Interviewer: The target is the helicase ATP-binding domain of the ATP-dependent RNA helicase RhlB from Shewanella amazonensis.

Target sequence: LPVLLEKKDIAGQAQTGTGKTLAFLVATFNHLLTTPVPEHRQLNQPRAIVMAPTRELAIQIAKDATLLSKHSGLKVGIVYGGEGYEAQRKVLDKGVDVLIGTTGRIIDYVRQGVINLGAIQAVVLDEADRMFDLGFIKDIRFLFNRMPGAKERLNMLFSATLSMKVQELAYDHMNDPVKV

Starting minibinder: MEKLKEQVLEILSIFLERNPESRQLAFNMTKEVVEIEAKYDEEQFKKELKKIIKEYEEFVKEVLNN

Co-folded model of the target and the binder:
Amino acid sequence: LPVLLEKKDIAGQAQTGTGKTLAFLVATFNHLLTTPVPEHRQLNQPRAIVMAPTRELAIQIAKDATLLSKHSGLKVGIVYGGEGYEAQRKVLDKGVDVLIGTTGRIIDYVRQGVINLGAIQAVVLDEADRMFDLGFIKDIRFLFNRMPGAKERLNMLFSATLSMKVQELAYDHMNDPVKV
Amino acid sequence: MEKLKEQVLEILSIFLERNPESRQLAFNMTKEVVEIEAKYDEEQFKKELKKIIKEYEEFVKEVLNN
Repeated sequence: LPVLLEKKDIAGQAQTGTGKTLAFLVATFNHLLTTPVPEHRQLNQPRAIVMAPTRELAIQIAKDATLLSKHSGLKVGIVYGGEGYEAQRKVLDKGVDVLIGTTGRIIDYVRQGVINLGAIQAVVLDEADRMFDLGFIKDIRFLFNRMPGAKERLNMLFSATLSMKVQELAYDHMNDPVKV
Repeated sequence: MEKLKEQVLEILSIFLERNPESRQLAFNMTKEVVEIEAKYDEEQFKKELKKIIKEYEEFVKEVLNN
């Protein structure tokens, strides 16, 4: 836990819990509030991205993030599949600081140019092993390759199992993460 | 449990915005929640969480008055 105060990357083996979500949201918000906004940042460039394997998890994370944002002015947005692509796109057009969503919908918006990941300063992968089981590993690598380099951002990964695939992703795209 | 989590998030939101000392309070509160969640079953966790909320609400009053 003290690692969050030091802004170090984290690969956590953890079950779902209230504390986990609080920890990564507090770390994300602290990082954005204490880090300068990237120069020339555009409206379609979120500063943080939180990826979840399911619509239900993304909705819960976004609810928590919205409450956490109440006094900071950081704008929280959520995207997920199965519902209004155009309606969610319109919300993104107004600009968001923290984008939370399912991997598939985020990829769709990145491929369409609706969002651009060039200003990302923090990344959270929640339930990474489940996203891999759903077949998203190549998609996650695609997203990482469109972000600033791993050393330019705070990276957090949480997984119930730190399988070889999860560890390989962390090695490839995170900056020497502390295992918790 | 959802109501208790909402109370925690409101307190943390206040702490994160103000200044370096109150951000430390946000991290301290989060650390305590993580620690009691790891230590106790759900019923005891709720009881301990209520104590944490009450304690940190006093710090909120001080932060808002400054």

Designer: Every structure and every verdict on binding here comes from computation, not measurement.

Interviewer: What happens when the starting binder takes R23K and E37Y?

Designer: Predicted affinity is lower. In the binder's second helix, Lys23 meets target Thr34 just as arginine does. Tyr37 lies against target Thr18 and Gly19 but lacks glutamate's hydrogen bonds to their backbone. That loss is a plausible cost, though the two substitutions can't be separated.

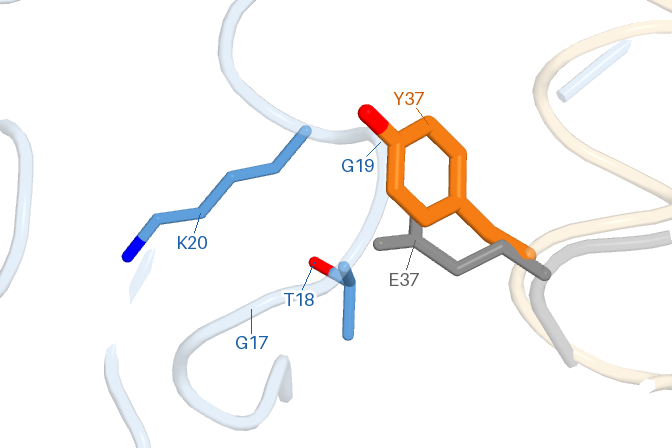
E37Y beside target Gly17, Thr18, Gly19 and Lys20, with the old side chain gray, the new one orange and target residues blue. The close-ups each come from a single predicted structure, whose polar contacts are dashed; the text goes by what most predictions agree on, which may be fewer bonds.

Interviewer: What about T30V, also in the second helix?

Designer: It ranks higher and becomes the parent. Valine keeps threonine's contacts with target Leu22 and Ala23 and adds target Val26, which binder Leu16 now touches too. Swapping a hydroxyl for a methyl probably helps the binder settle against this nonpolar patch.

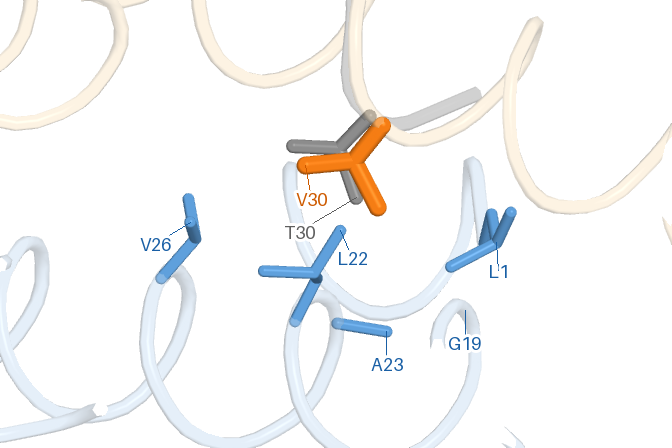
T30V with target Leu22, Ala23 and Val26.

Interviewer: And S13W with F27M?

Designer: That pair is expected to hurt. Ser13, in the binder's first helix, hydrogen-bonds to the target backbone at Leu68, Lys70 and His71. Tryptophan reaches target Leu33 and Ser72 but forfeits those bonds, and binder Glu10 loses its salt bridge to target Lys70. Met27 also gives up phenylalanine's contacts with target Ala27 and Asn30, so either substitution could contribute.

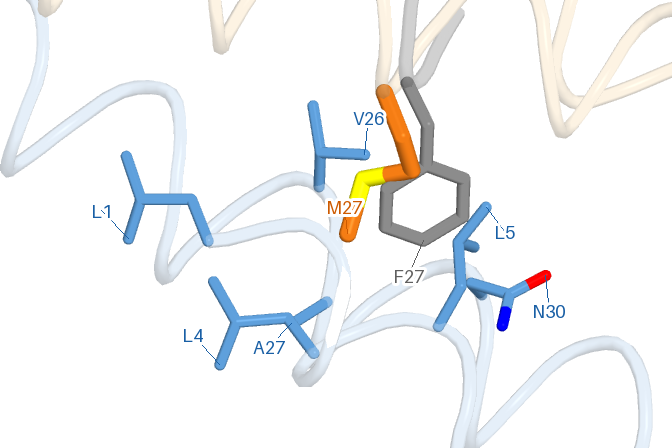
F27M with target Leu4, Leu5, Val26, Ala27 and Asn30.

Interviewer: How does K31R fare?

Designer: Predicted affinity is essentially unchanged, so the parent stays. Either long, positive side chain rests against target Leu1, and arginine finds no new partner.

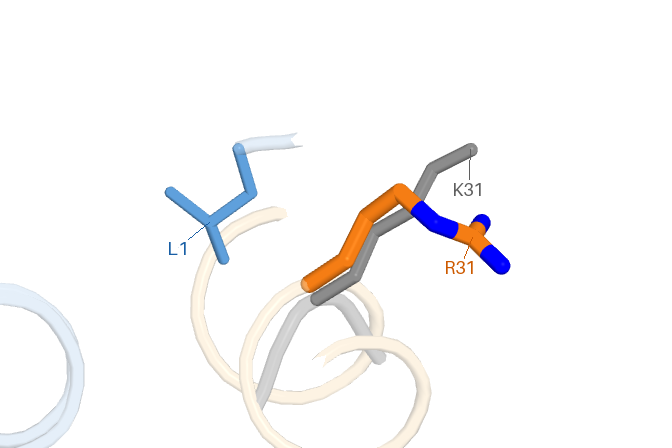
K31R beside target Leu1.

Interviewer: Suppose the binder takes E10V, R23S and E37Q.

Designer: The variant ranks lower. Val10 has no lasting target contact, whereas glutamate makes the salt bridge to target Lys70 and a hydrogen bond to target His71. Ser23 lets go of target Thr34 and only grazes Asn30. Gln37 preserves the backbone hydrogen bonds, which makes the other two substitutions likelier suspects.

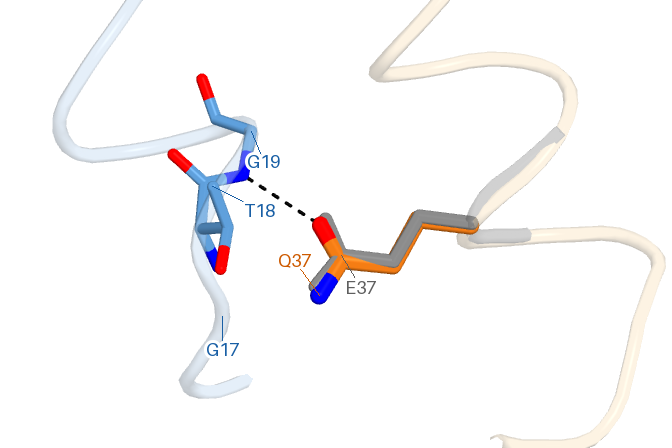
E37Q with target Gly17, Thr18 and Gly19.

Interviewer: What do K5H and P20A do?

Designer: Together they are expected to help, and both are carried forward. In the first helix, His5 trades lysine's salt bridge with target Asp64 for a hydrogen bond, keeps target Thr18 and adds target Leu22. Binder position 20 has no stable target contact either way, though replacing proline could alter how the second helix begins. Neither substitution can take the credit alone.

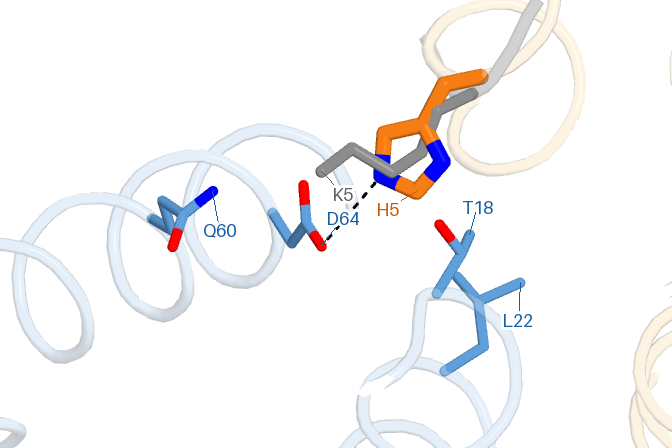
K5H with target Thr18, Leu22, Gln60 and Asp64.

Interviewer: How about E2M, I14V and R23I?

Designer: Predicted affinity is lower than the parent's. Met2 loses a faint contact with target Lys63, Val14 still meets target His71, and Ile23 only brushes target Thr34, which arginine rests against. Binder Glu10 and Ser13 also lose hydrogen bonds to target His71, as does Ser13 to target Leu68, suggesting that the first helix sits less well.

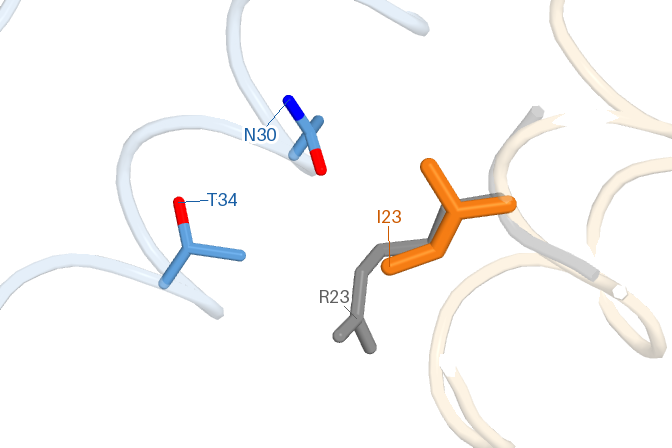
R23I with target Asn30 and Thr34.

Interviewer: Where does a variant with V30T, K31L and E37F land?

Designer: It ranks far lower. Thr30 loses target Leu1 and Val26, while Leu31 keeps lysine's contact with Leu1. Phe37 has no side-chain group to hydrogen-bond with the backbone of target Thr18 and Gly19. Binder His5 and Leu9 also come away from target Leu22. An aromatic ring again seems a poor exchange for those bonds, but its share of the drop is unknown.

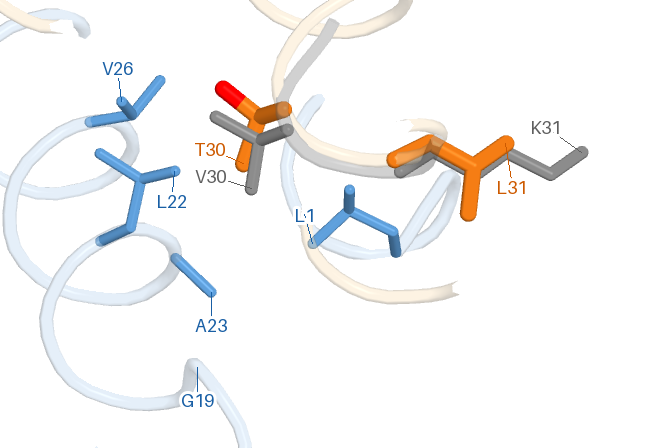
V30T and K31L with target Leu1, Leu22, Ala23 and Val26.

Interviewer: And F27L on its own?

Designer: It ranks about level with the parent and isn't kept. Binder Phe27 spans target Leu4, Leu5, Val26, Ala27 and Asn30, while leucine retains only Leu5. The ring's wider reach apparently adds little.

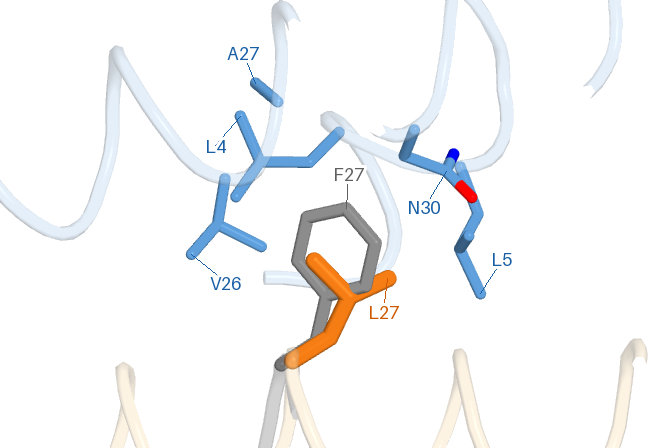
F27L with target Leu4, Leu5, Val26, Ala27 and Asn30.

Interviewer: What comes of L16F with R23V?

Designer: They are expected to hurt badly. In the first helix, Phe16 keeps leucine's contacts with target Val26, Asn30 and Leu68 and adds Phe29 and Leu33. Val23 meets target Asn30 instead of Thr34. Meanwhile, binder Glu10 loses its hydrogen bond to target His71, and binder Leu9 and Ser13 lose interactions with target Leu68. The ring may wedge the helix out of place, though Val23 could also be responsible.

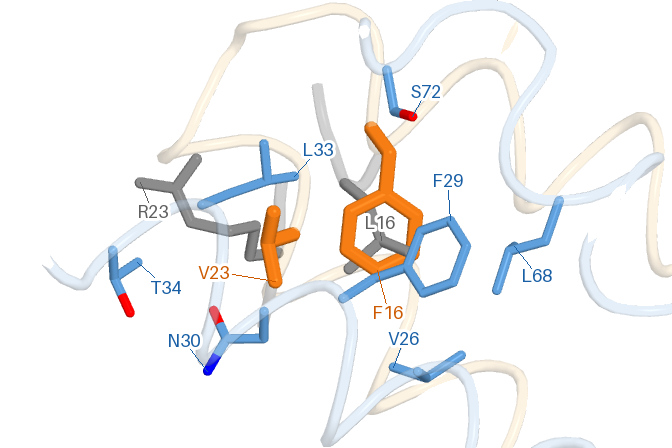
L16F and R23V with target Phe29, Asn30, Leu33, Thr34 and Leu68.

Interviewer: What about I14V, L16A and R23I?

Designer: Predicted affinity is much lower. Val14 makes only glancing contact with target His71. Ala16 gives up target Val26 and Asn30 and scarcely reaches Leu68, and Ile23 shifts from target Thr34 to Asn30. The Glu10 bond to target His71 goes again. Leucine may be the size that fits position 16, but both of these replacements come with the loss of binder Arg23.

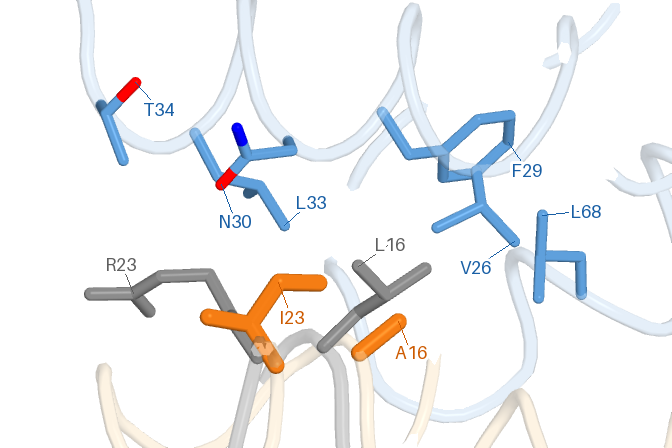
L16A and R23I with target Val26, Asn30, Thr34 and Leu68.

Interviewer: How do H5K, E17A and F27L fare together?

Designer: This variant ranks higher and becomes the parent. Lys5 restores the salt bridge to target Asp64, and binder Glu6 gains one with target Lys63. Ala17 touches target His71 as glutamate does, and Leu27 again keeps only target Leu5. Since F27L is neutral alone, the gain may come from the salt bridges or from shedding the charge at 17, but neither is isolated. The return to lysine also suggests that histidine isn't essential to the earlier gain.

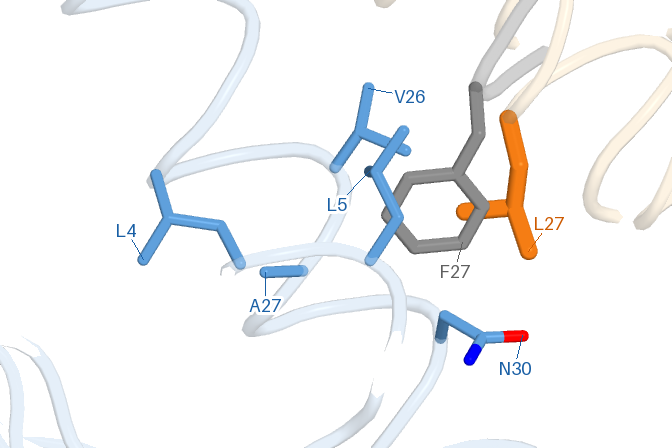
F27L with target Leu4, Leu5, Val26, Ala27 and Asn30.

Interviewer: What is the effect of L12F, R23K and L27A?

Designer: The combination is expected to hurt. Phe12, in the first helix, extends from target Leu68 to Leu22 and Val26, while binder Val30 loses Leu22. Lys23 keeps target Thr34, and Ala27 keeps target Leu5. The ring might crowd its neighbour, but the contacts give no clear explanation.

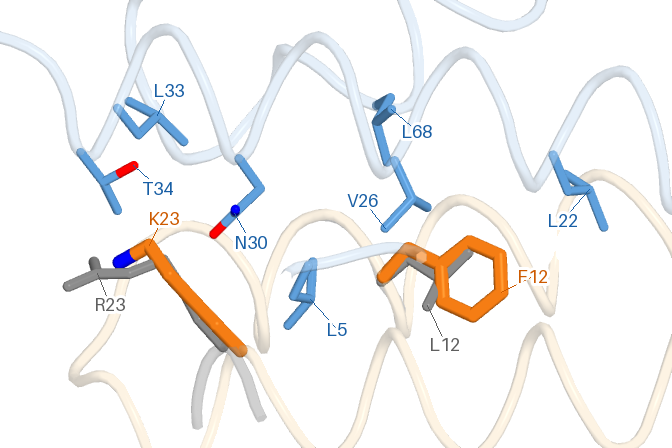
L12F and R23K with target Leu22, Val26, Thr34 and Leu68.

Interviewer: And F15L, in the first helix?

Designer: Predicted affinity holds about steady, and the parent is retained. Neither side chain makes lasting contact with the target. Binder Leu27 picks up target Asn30 as binder Leu16 loses it, to no apparent effect.

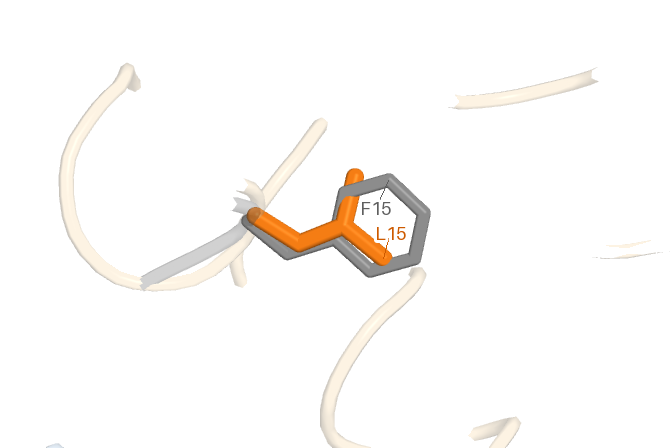
F15L, with no target residue near enough to be drawn.

Interviewer: What does K31A do?

Designer: It is expected to make little difference and isn't adopted. In this parent, Lys31 only skims target Leu5, so alanine has little to lose. That fits the earlier indifference to arginine here.

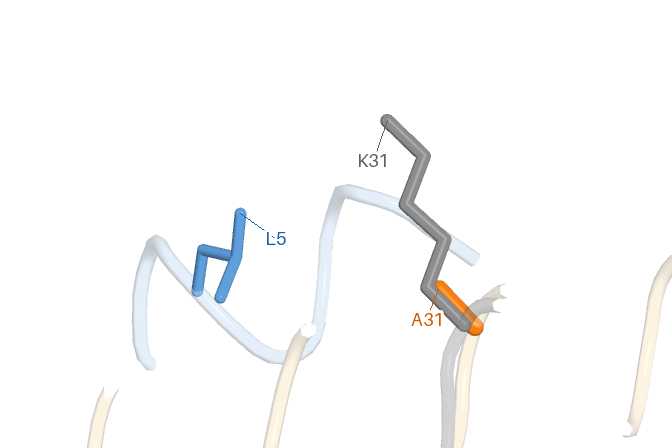
K31A beside target Leu5.

Interviewer: How about S22A, in the second helix?

Designer: The ranking hardly moves, so the parent stands. Neither serine nor alanine engages the target, and the hydroxyl appears dispensable.

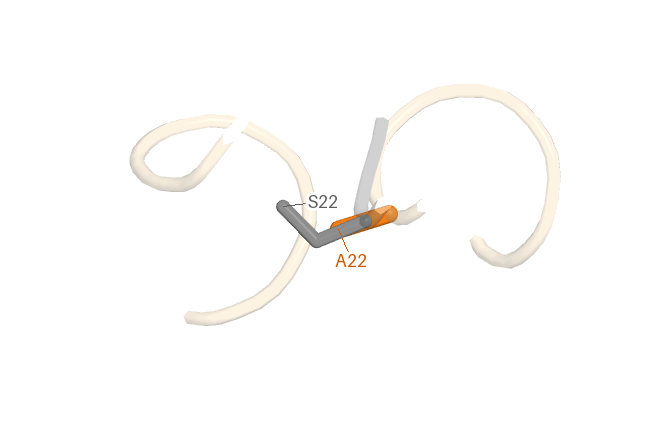
S22A, with no target residue close enough to be shown.

Interviewer: What happens with V8N, V30I and F45L?

Designer: Predicted affinity is far lower. Polar Asn8, in the first helix, all but loses valine's contact with target Leu22. Ile30, though larger than valine, no longer meets target Val26, and binder Glu6 loses its salt bridge to target Lys63. Position 45, in the third helix, stays away from the target but could affect the binder's fold. A poorer fit around Leu22 and Val26 is plausible, though the blame can't be divided.

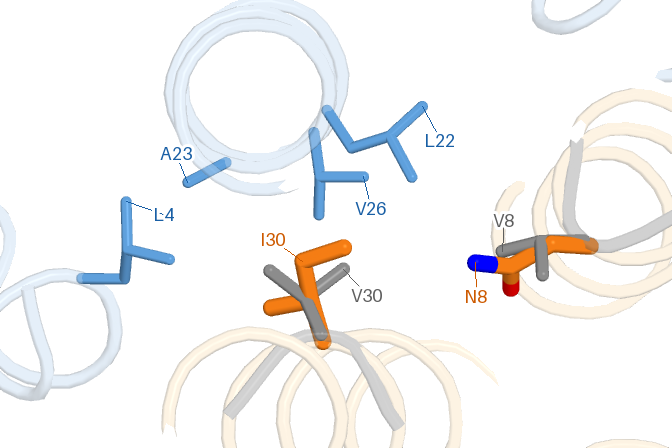
V30I and V8N with target Leu4, Leu22, Ala23 and Val26.

Interviewer: And V30T by itself?

Designer: It ranks about the same, and valine stays. Here threonine keeps target Leu22, Ala23 and Val26 and adds Leu5, whereas in the earlier designs it misses Val26. Valine's advantage therefore seems to depend on its surroundings, and reaching Val26 may matter more than being wholly nonpolar.

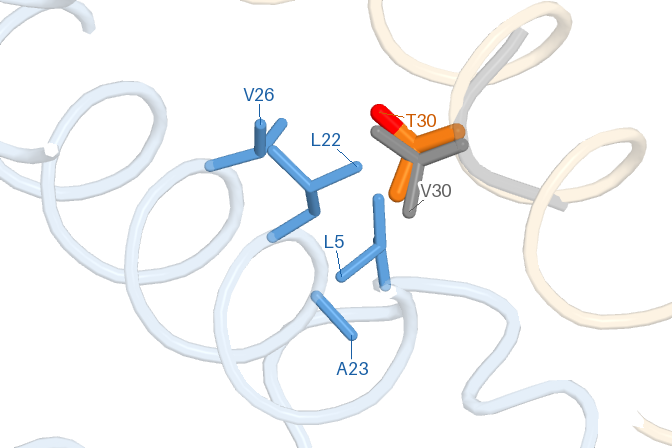
V30T with target Leu5, Leu22, Ala23 and Val26.

Interviewer: Which design comes out best overall?

Designer: The parent formed by H5K, E17A and F27L. It differs from the start by E17A, P20A, F27L and T30V, with position 5 back to lysine. Its predicted affinity is far higher than the starting binder's, and its interface is modelled with confidence.

Final sequence: MEKLKEQVLEILSIFLARNAESRQLALNMVKEVVEIEAKYDEEQFKKELKKIIKEYEEFVKEVLNN

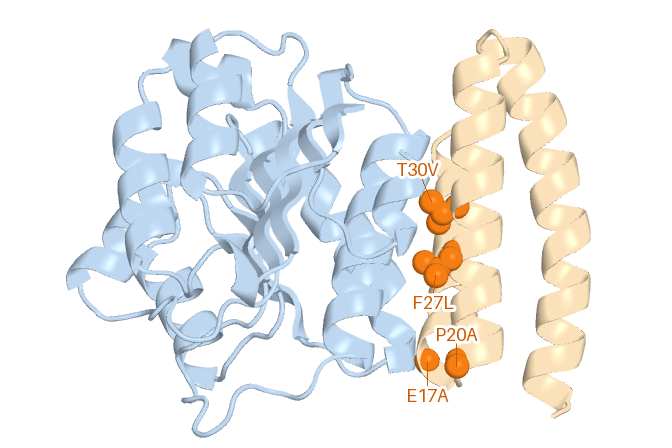
The final complex, with the target pale blue, the binder pale orange and side chains that differ from the start as orange spheres.

Interviewer: What does this target want from a binder?

Designer: The predictions favor two helices with a nonpolar centre and polar contacts around it. Binder Val8, Leu9, Leu12 and Leu16 cover the surface around target Leu22 and Leu68. Position 30 suits a small branched side chain that reaches target Val26, and T30V is the only substitution expected to help on its own.

Around that centre, the best design pairs binder Lys5 with target Asp64, binder Glu2 and Glu6 with target Lys63, and binder Glu10 with target Lys70 and His71. Binder Ser13 and Glu37 offer hydrogen bonds to the target backbone, the first near His71 and the second at Thr18 and Gly19, where glutamine also makes them. Binder Arg23 seems worth keeping against target Thr34, since every variant replacing it ranks lower, although it never changes alone.

Binder positions 15, 22 and 31 tolerate the substitutions tried, alanine is accepted at 17 and 20, and leucine suffices at 27. The predictions argue against aromatic rings at 12, 13, 16 or 37, alanine at 16, asparagine at 8 and valine at 10, though all of that evidence comes from combined substitutions. Above all, they discourage gaining surface contact at the expense of well-placed hydrogen bonds.